# Fitting a minibinder to a gamma carbonic anhydrase family protein

A single arginine stands out among the threonines, glycines and prolines of this binding site, a patch of short strands and loops on a gamma carbonic anhydrase family protein from Arthrobacter sp. ISL-30. The structures and outcomes here are all computed, and real binding may differ.

Target sequence: MSNHSPGPWVAPNATVVGPGSSIWYGAVARADLAPIRVGNGSNIQDNCVLHSDPNFPLTIGNNTTLGHGAICHGSTIGHGVLVGMGAVVLNGSTIGDGSLIAAGTVVLEGTAIPPLSLVAGVPGKVIRSVSDAEAKALLDNARTYTALARRHQINEFAHLERPDSQPVTGSSPYQTSSSE

Starting binder sequence: MRFELPDGKILSLSNPPDQVTIFIEEDGETEALKAEKASDVELLDGAIKHKGKIYLVTEEAKEAVRRSLEALQ

Backbone model:
Amino acid sequence: MSNHSPGPWVAPNATVVGPGSSIWYGAVARADLAPIRVGNGSNIQDNCVLHSDPNFPLTIGNNTTLGHGAICHGSTIGHGVLVGMGAVVLNGSTIGDGSLIAAGTVVLEGTAIPPLSLVAGVPGKVIRSVSDAEAKALLDNARTYTALARRHQINEFAHLERPDSQPVTGSSPYQTSSSE
Amino acid sequence: MRFELPDGKILSLSNPPDQVTIFIEEDGETEALKAEKASDVELLDGAIKHKGKIYLVTEEAKEAVRRSLEALQ
Repeated sequence: MSNHSPGPWVAPNATVVGPGSSIWYGAVARADLAPIRVGNGSNIQDNCVLHSDPNFPLTIGNNTTLGHGAICHGSTIGHGVLVGMGAVVLNGSTIGDGSLIAAGTVVLEGTAIPPLSLVAGVPGKVIRSVSDAEAKALLDNARTYTALARRHQINEFAHLERPDSQPVTGSSPYQTSSSE
Repeated sequence: MRFELPDGKILSLSNPPDQVTIFIEEDGETEALKAEKASDVELLDGAIKHKGKIYLVTEEAKEAVRRSLEALQ
């Protein structure tokens, strides 16, 4: 038992992220109450919040995109899914492969969305199927983000991150979070 | 891949990490059957069983479920 006054508490992170995936600026993944898993080639964009509750682990499949500010909480999200900007996916919901969750949608607790569904609204409802062309575009979007994350890893954008400085060449210390 | 079942329902599958999700659709309503291990779904003659509930399936749908469950091992 510790005998000193508590210093700052810093949350541990039990989030597992597969190869080719990226977690972007301001995103938070908090796996303190149940595991969080992200598959391969997925992108968790700026200011996303990932969290789970006891008995509600968060699982995100391969080649899946979470748009800026999306919140995914204790849910199961398949492969090749796009969760639109600002959408909220709540505990116990399940999003089948290739589905598109429109921006700002709220998928209520326990909702089951079959594969290849376009979901919109508050509460989120399936409003139509996702076509093969649309599903391919979702995979292409994930591929674009995998490539963009790679360009950041090789410091390609350093000069743009300092708008009042000259372009910088050379190695960058920034890194993508991953677990192996 | 979507499978029409003997009772007119539709079965489809997703395989997120360490899981298989079986979707059963009827008249615009969807149920999700989650399996984290192969034993979470029992394969029966003409059916599958999940958490005590039995779902009539074709052999084609049952084979698809079996293959997905094997991937969990």

The 73-residue minibinder meets the site with its second, third and fourth strands and adjoining loops. Each candidate carries binder mutations made on the working design, the best so far, and is compared with it.

## The binder's strands

What does N15D/E25R/E31D/K34R, spread over three strands, do to the starting design? The modelled interface deteriorates sharply, and the binder cannot be placed reliably. Originally, the N15 backbone hydrogen-bonds to target H79, E25 rests on target P114, E31 grazes target A112, and K34 hydrogen-bonds to target T76 and T94. The added charge at 15 or the reversed charge at 25 may be responsible, but neither is isolated.

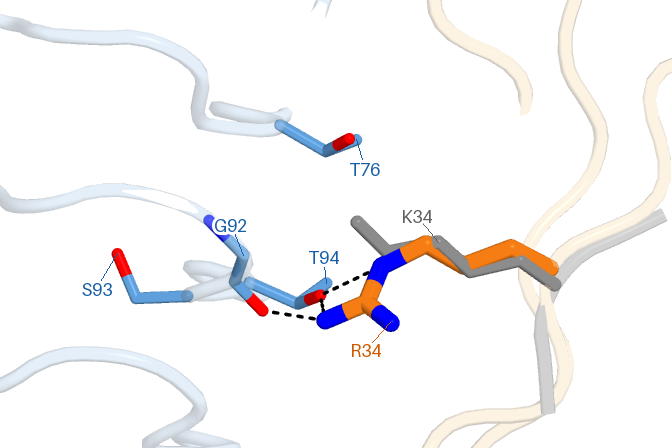
K34R near target T76 and T94, with the old side chain gray, the new one orange and target residues blue. Dashes in these pictures mark polar contacts in a single prediction; the text counts only contacts that most of the models share.

How does S12F/T21K/F23L/E31D fare on the same strands? The modelled interface deteriorates greatly, with no dependable binding arrangement. In the working design, S12 touches target P115, T21 touches target T94, and F23 spreads over target T94, G96, I113, P114 and P115. Leucine lacks the flat ring that suits such a surface, though the other mutations could matter as much.

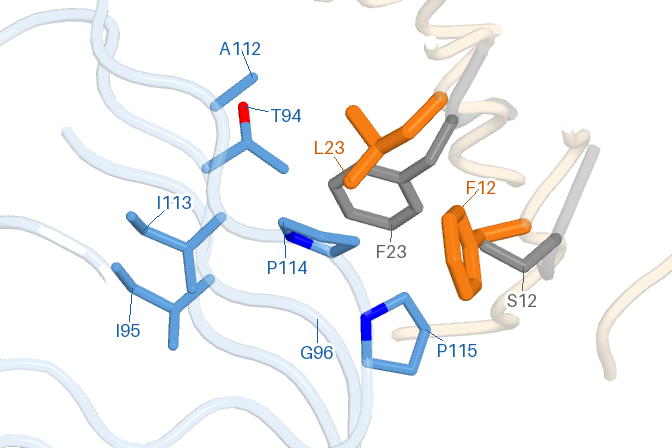
F23L and S12F, overlaid on the earlier pose, with target T94, G96, P114 and P115.

What about F23W alone, in the third strand? The modelled interface again deteriorates severely. Tryptophan keeps an aromatic face for the target's prolines, yet its position is too uncertain to assign contacts. The larger ring may be hard to accommodate in this version of the binder.

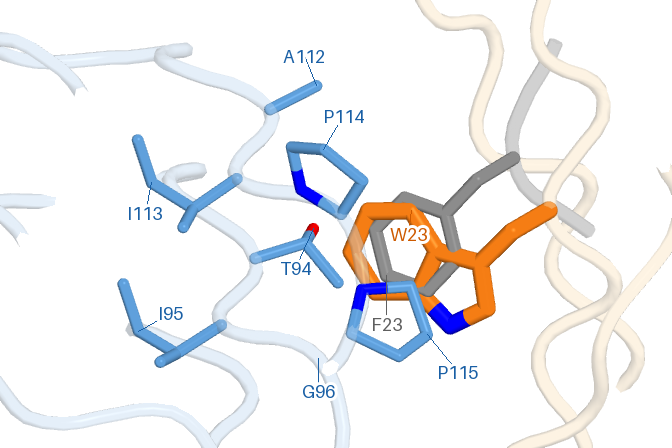
F23W beside target T94, G96, I113, P114 and P115.

What follows from K34L/E36Y, in the fourth strand and the next loop? The modelled interface improves, and this candidate becomes the working design. L34 gives up lysine's hydrogen bonds but still lies against target T94, whose methyl group suits a nonpolar partner. Y36 brushes target P57, whereas glutamate had no steady partner, and binder Q19 gains a hydrogen bond to target T76. Either mutation could account for the gain.

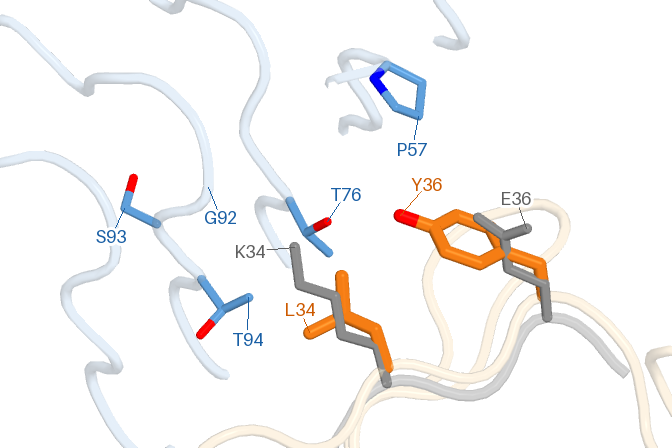
K34L and E36Y with target P57, T76 and T94.

## The second strand and the loop facing target R37

How does P17Y, in the loop after the second strand, affect the fit? The modelled interface deteriorates, so proline stays. P17 sits against target R37, T59, I60 and G61. Of these, tyrosine keeps only R37, while hydrogen-bonding to S179 near the target's C-terminus. That distant bond apparently does not repay the loss of compact packing.

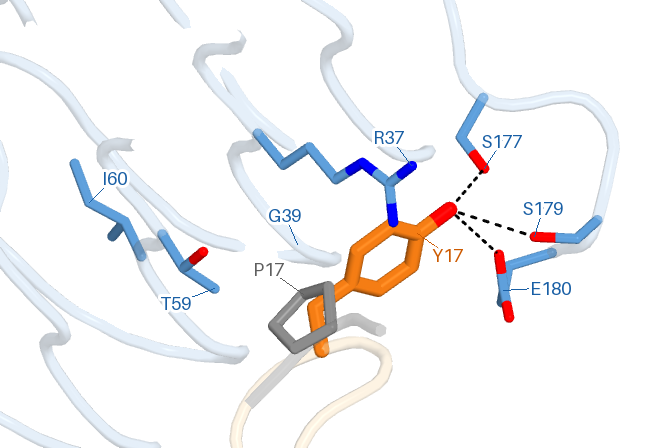
P17Y with target R37, T59, I60 and S179.

What happens with L13T in the second strand? The modelled interface improves, and T13 is carried forward. Leucine only skims target D97 and P115, and threonine has no steady target contact. Binder S12 and T21 also lose their packing, and binder S14 its hydrogen bond to the backbone of target D97. The contacts do not explain this gain, although threonine generally suits strands.

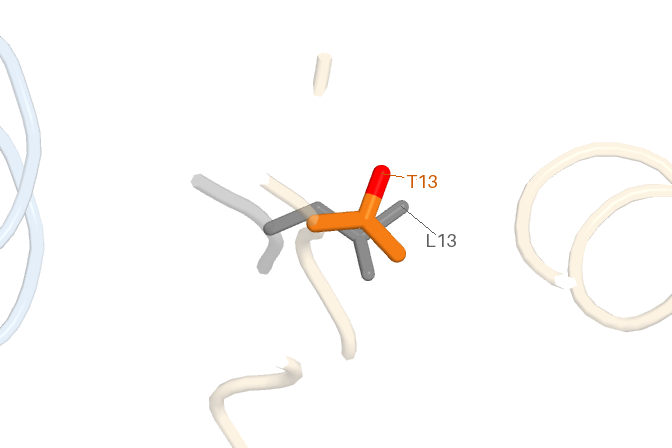
L13T, with no target residue close enough to be drawn.

How does the loop respond to P17E? The modelled interface deteriorates steeply, and no trustworthy placement emerges. Proline now rests on target R37, T59 and I60. Glutamate could in principle pair with the arginine, but removing proline also frees the backbone, which this version of the loop may not tolerate.

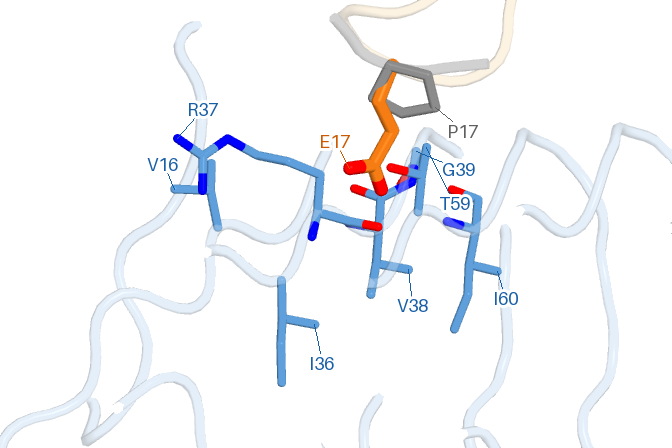
P17E, overlaid on the earlier pose, near target R37, G39, T59 and I60.

What is the effect of P16I/P17E/F23W/E63D? The modelled interface improves, and all four mutations enter the working design. I16 extends proline's contact with target T59 and T76 to I77, G78 and H79. E17 keeps target R37 and T59 and trades I60 for G39, without forming a salt bridge. W23 covers much the same patch as phenylalanine but adds hydrogen bonds to target T94 and the I113 backbone. D63, in the helix, has no steady target contact, like the glutamate before it. Binder S12 and T21 regain their packing.

P17E and F23W each fare badly alone in earlier candidates, so their effects seem to depend on context. I16 may help seat them, but no candidate isolates its introduction.

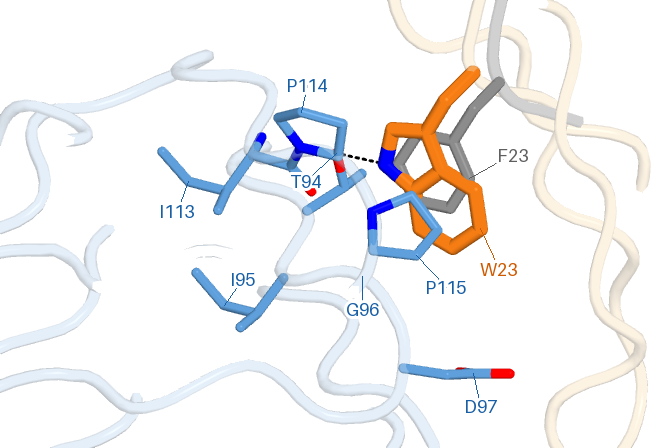
F23W with target T94, G96, I113, P114 and P115.

## The third strand and its neighbours

Where does Q19R/W23F, both in the third strand, lead? The modelled interface deteriorates markedly. R19 keeps glutamine's hydrogen bond to target T76 but loses target T59, and F23 covers the proline patch without tryptophan's hydrogen bonds. Binder D18 also loses its salt bridge to target R37, and binder E17 leaves target G39. Lost polar anchors are a plausible cause, though the two mutations cannot be separated.

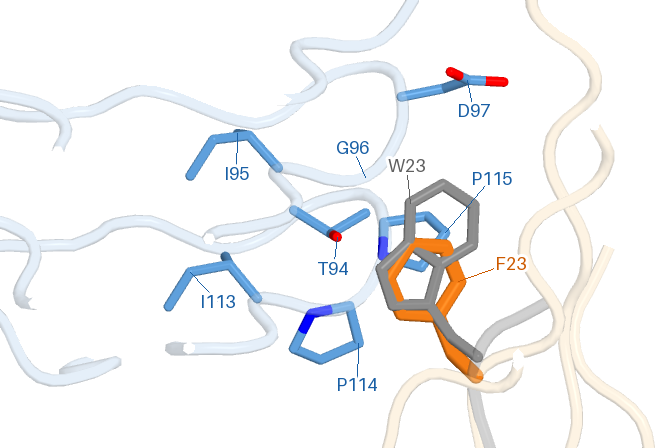
W23F with target T94, G96, I113, P114 and P115.

What does S14E do in the second strand? It makes the modelled interface deteriorate drastically, leaving the binder's location uncertain. Serine hydrogen-bonds to target D97. Glutamate cannot normally donate that bond and brings a negative charge toward the aspartate, so repulsion is a likely explanation.

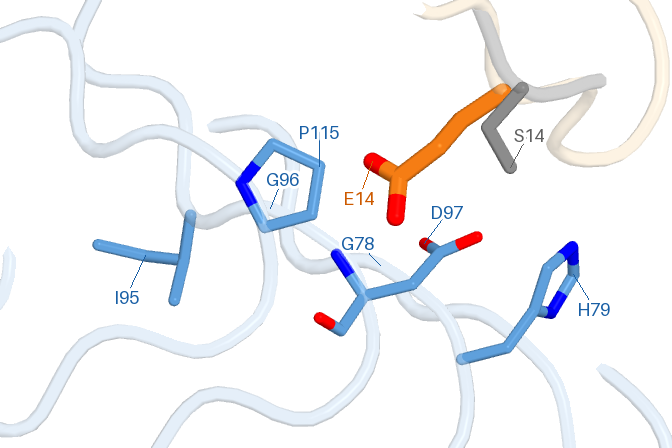
S14E, overlaid on the earlier pose, near target H79 and D97.

How does I16L/E25A/L34D/Y36T compare with the working design? The modelled interface deteriorates heavily, with no credible docking. These mutations reshape the side chain along target T76 to H79, shorten the one on target P114, put a charge beside target T94 and remove the ring now resting on target P57. Each could cost packing, and their shares are unknown.

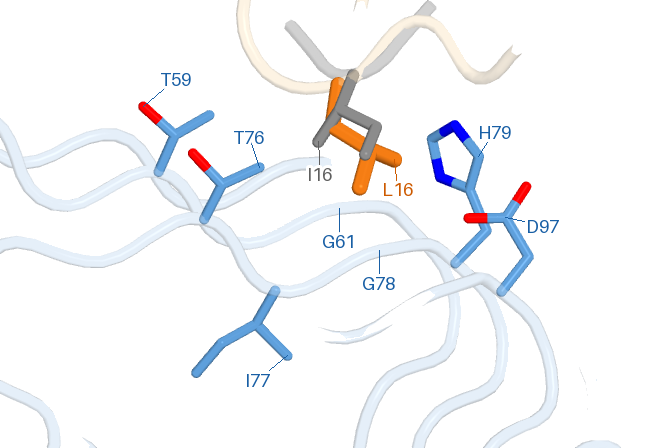
I16L, overlaid on the earlier pose, with target T59, T76, I77, G78 and H79.

## Around target T59

What comes of E17A/Q19M, in the loop and the strand after it? The modelled interface deteriorates substantially, and the binder finds no settled position. Alanine has little reach toward target R37, G39 and T59, which E17 touches. Methionine resembles glutamine in size but lacks the amide that hydrogen-bonds to target T59 and T76. Either loss might be enough.

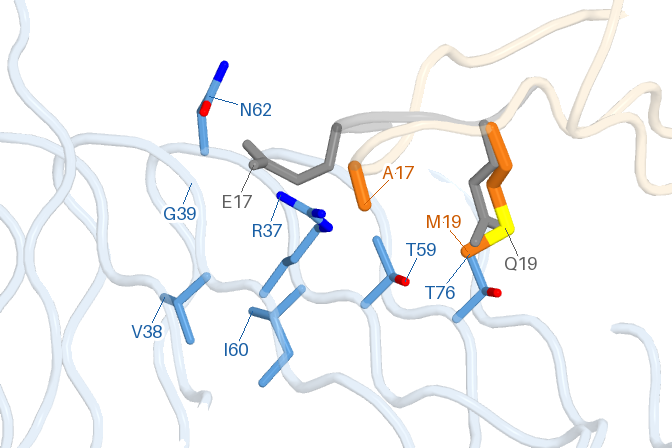
E17A and Q19M, overlaid on the earlier pose, near target R37, T59 and T76.

How does E17N fare on its own? The modelled interface deteriorates sharply, and new contacts cannot be assigned with confidence. Asparagine is polar but shorter than glutamate and uncharged. With the present neighbours, glutamate's reach or its charge near target R37 may therefore matter.

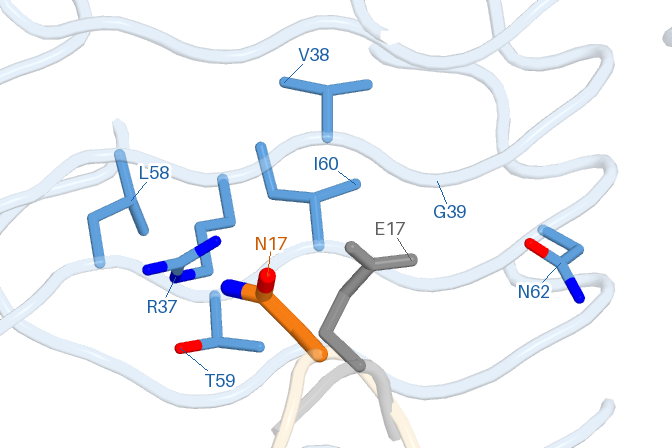
E17N, overlaid on the earlier pose, near target R37, G39 and T59.

What does N15S/I16Y/E17P/Q19F do to this turn of the binder? The modelled interface deteriorates greatly, with no reliable placement. Serine could in principle keep the backbone bond from position 15 to target H79, and proline restores the starting residue at 17. However, Y16 adds bulk and F19 cannot hydrogen-bond to the target's threonines, so crowding and lost bonds may both contribute.

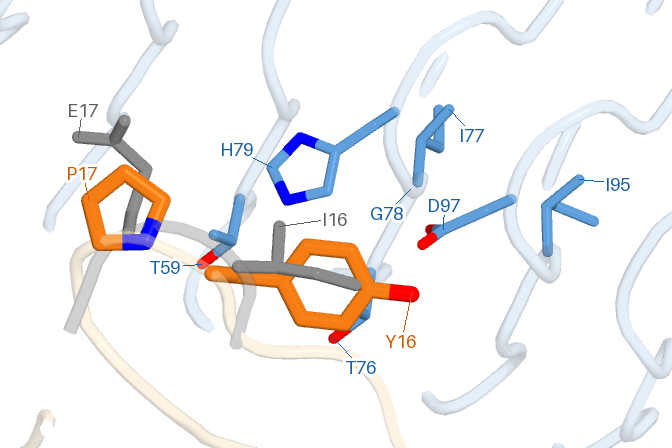
I16Y and E17P, overlaid on the earlier pose, with target T59, T76 and H79.

## From the central threonines outward

What is the result of E25V/L34M, in the third and fourth strands? A large deterioration of the modelled interface follows, and the binding geometry becomes uncertain. E25 lies on target P114 and L34 on target T94. Valine is shorter and methionine more flexible than the residues they replace, so nonpolar character alone seems insufficient to preserve the fit.

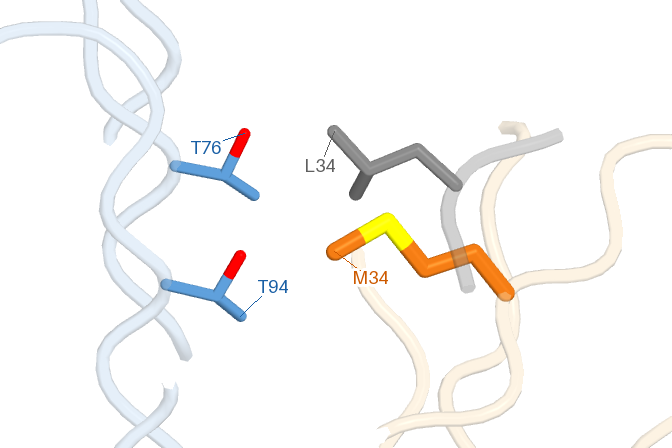
L34M beside target T76 and T94.

How does the binder take N15L/I16W/E17F/E25V? Its modelled interface deteriorates severely, with no dependable pose. Large nonpolar side chains replace the residues facing target R37, T59 and H79, while the one on target P114 shrinks. This shallow, partly polar surface may not suit so much bulk, but no single cause can be identified.

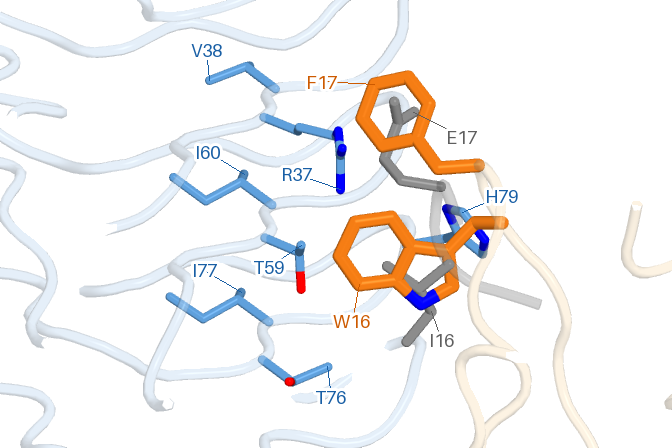
I16W and E17F with target R37, T59, T76 and H79.

What happens with E17F/L34T? The modelled interface deteriorates steeply, and the binder's placement is again unclear. Phenylalanine removes the negative charge near target R37, and threonine offers target T94 less nonpolar surface than leucine. Both are possible causes.

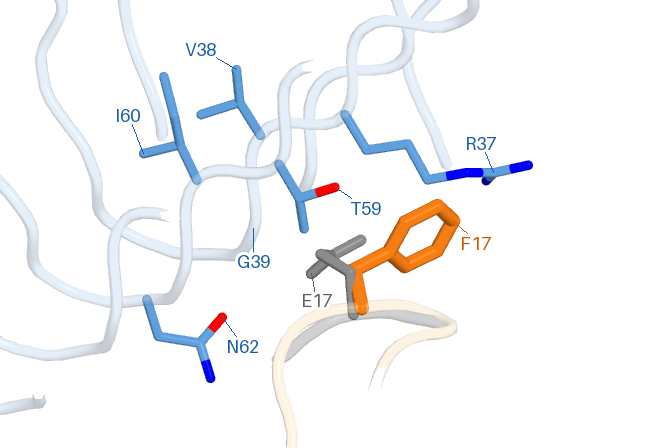
E17F, overlaid on the earlier pose, near target R37, G39 and T59.

And what does I16Y do by itself? The modelled interface deteriorates markedly. Tyrosine keeps target T59, T76, G78 and H79 and adds a hydrogen bond to target D97, but loses target I77. Binder W23 gains packing against target I113, while binder S12 leaves target P115 and binder E17 leaves target G39 and T59. The ring seems to shift the binder at a cost that its new bond cannot offset.

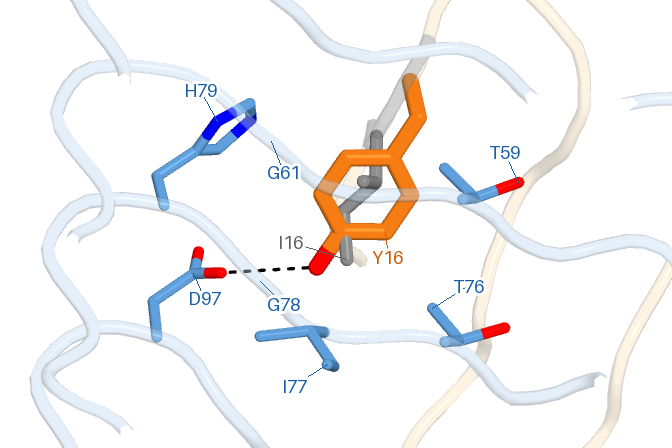
I16Y with target T59, T76, I77, H79 and D97.

## The whole interface

The best design carries L13T/P16I/P17E/F23W/K34L/E36Y/E63D. Its modelled interface is confidently predicted and greatly improved over the start.

Final binder sequence: MRFELPDGKILSTSNIEDQVTIWIEEDGETEALLAYKASDVELLDGAIKHKGKIYLVTEEAKDAVRRSLEALQ

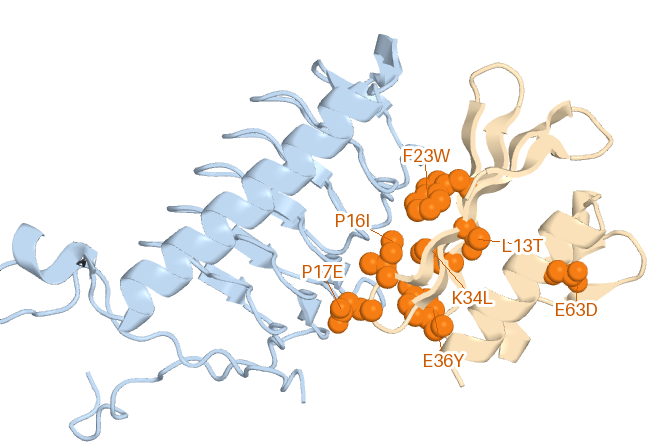
The final complex, with the target pale blue, the binder pale orange and side chains that differ from the start as orange spheres.

The predictions favor isoleucine at binder position 16, lying along target T76 to H79, together with glutamate at 17 near target R37 and tryptophan at 23 across target T94, G96, P114 and P115. These succeed as a set, and the last two fare poorly when introduced alone. Leucine at 34 against target T94 and tyrosine at 36 against target P57 are favored as a pair, and threonine at 13 helps without a steady contact.

Around this packing, the favored binder keeps a small hydrogen-bond donor at 14 for target D97, a backbone bond from 15 to target H79, an acid at 18 for target R37 and an amide at 19 for target T59 and T76. The predictions disfavor an acid at 14, aromatic rings at 16 or 17, and shortening E17. Replacing Q19 or E25 also looks risky, although both change only alongside other mutations.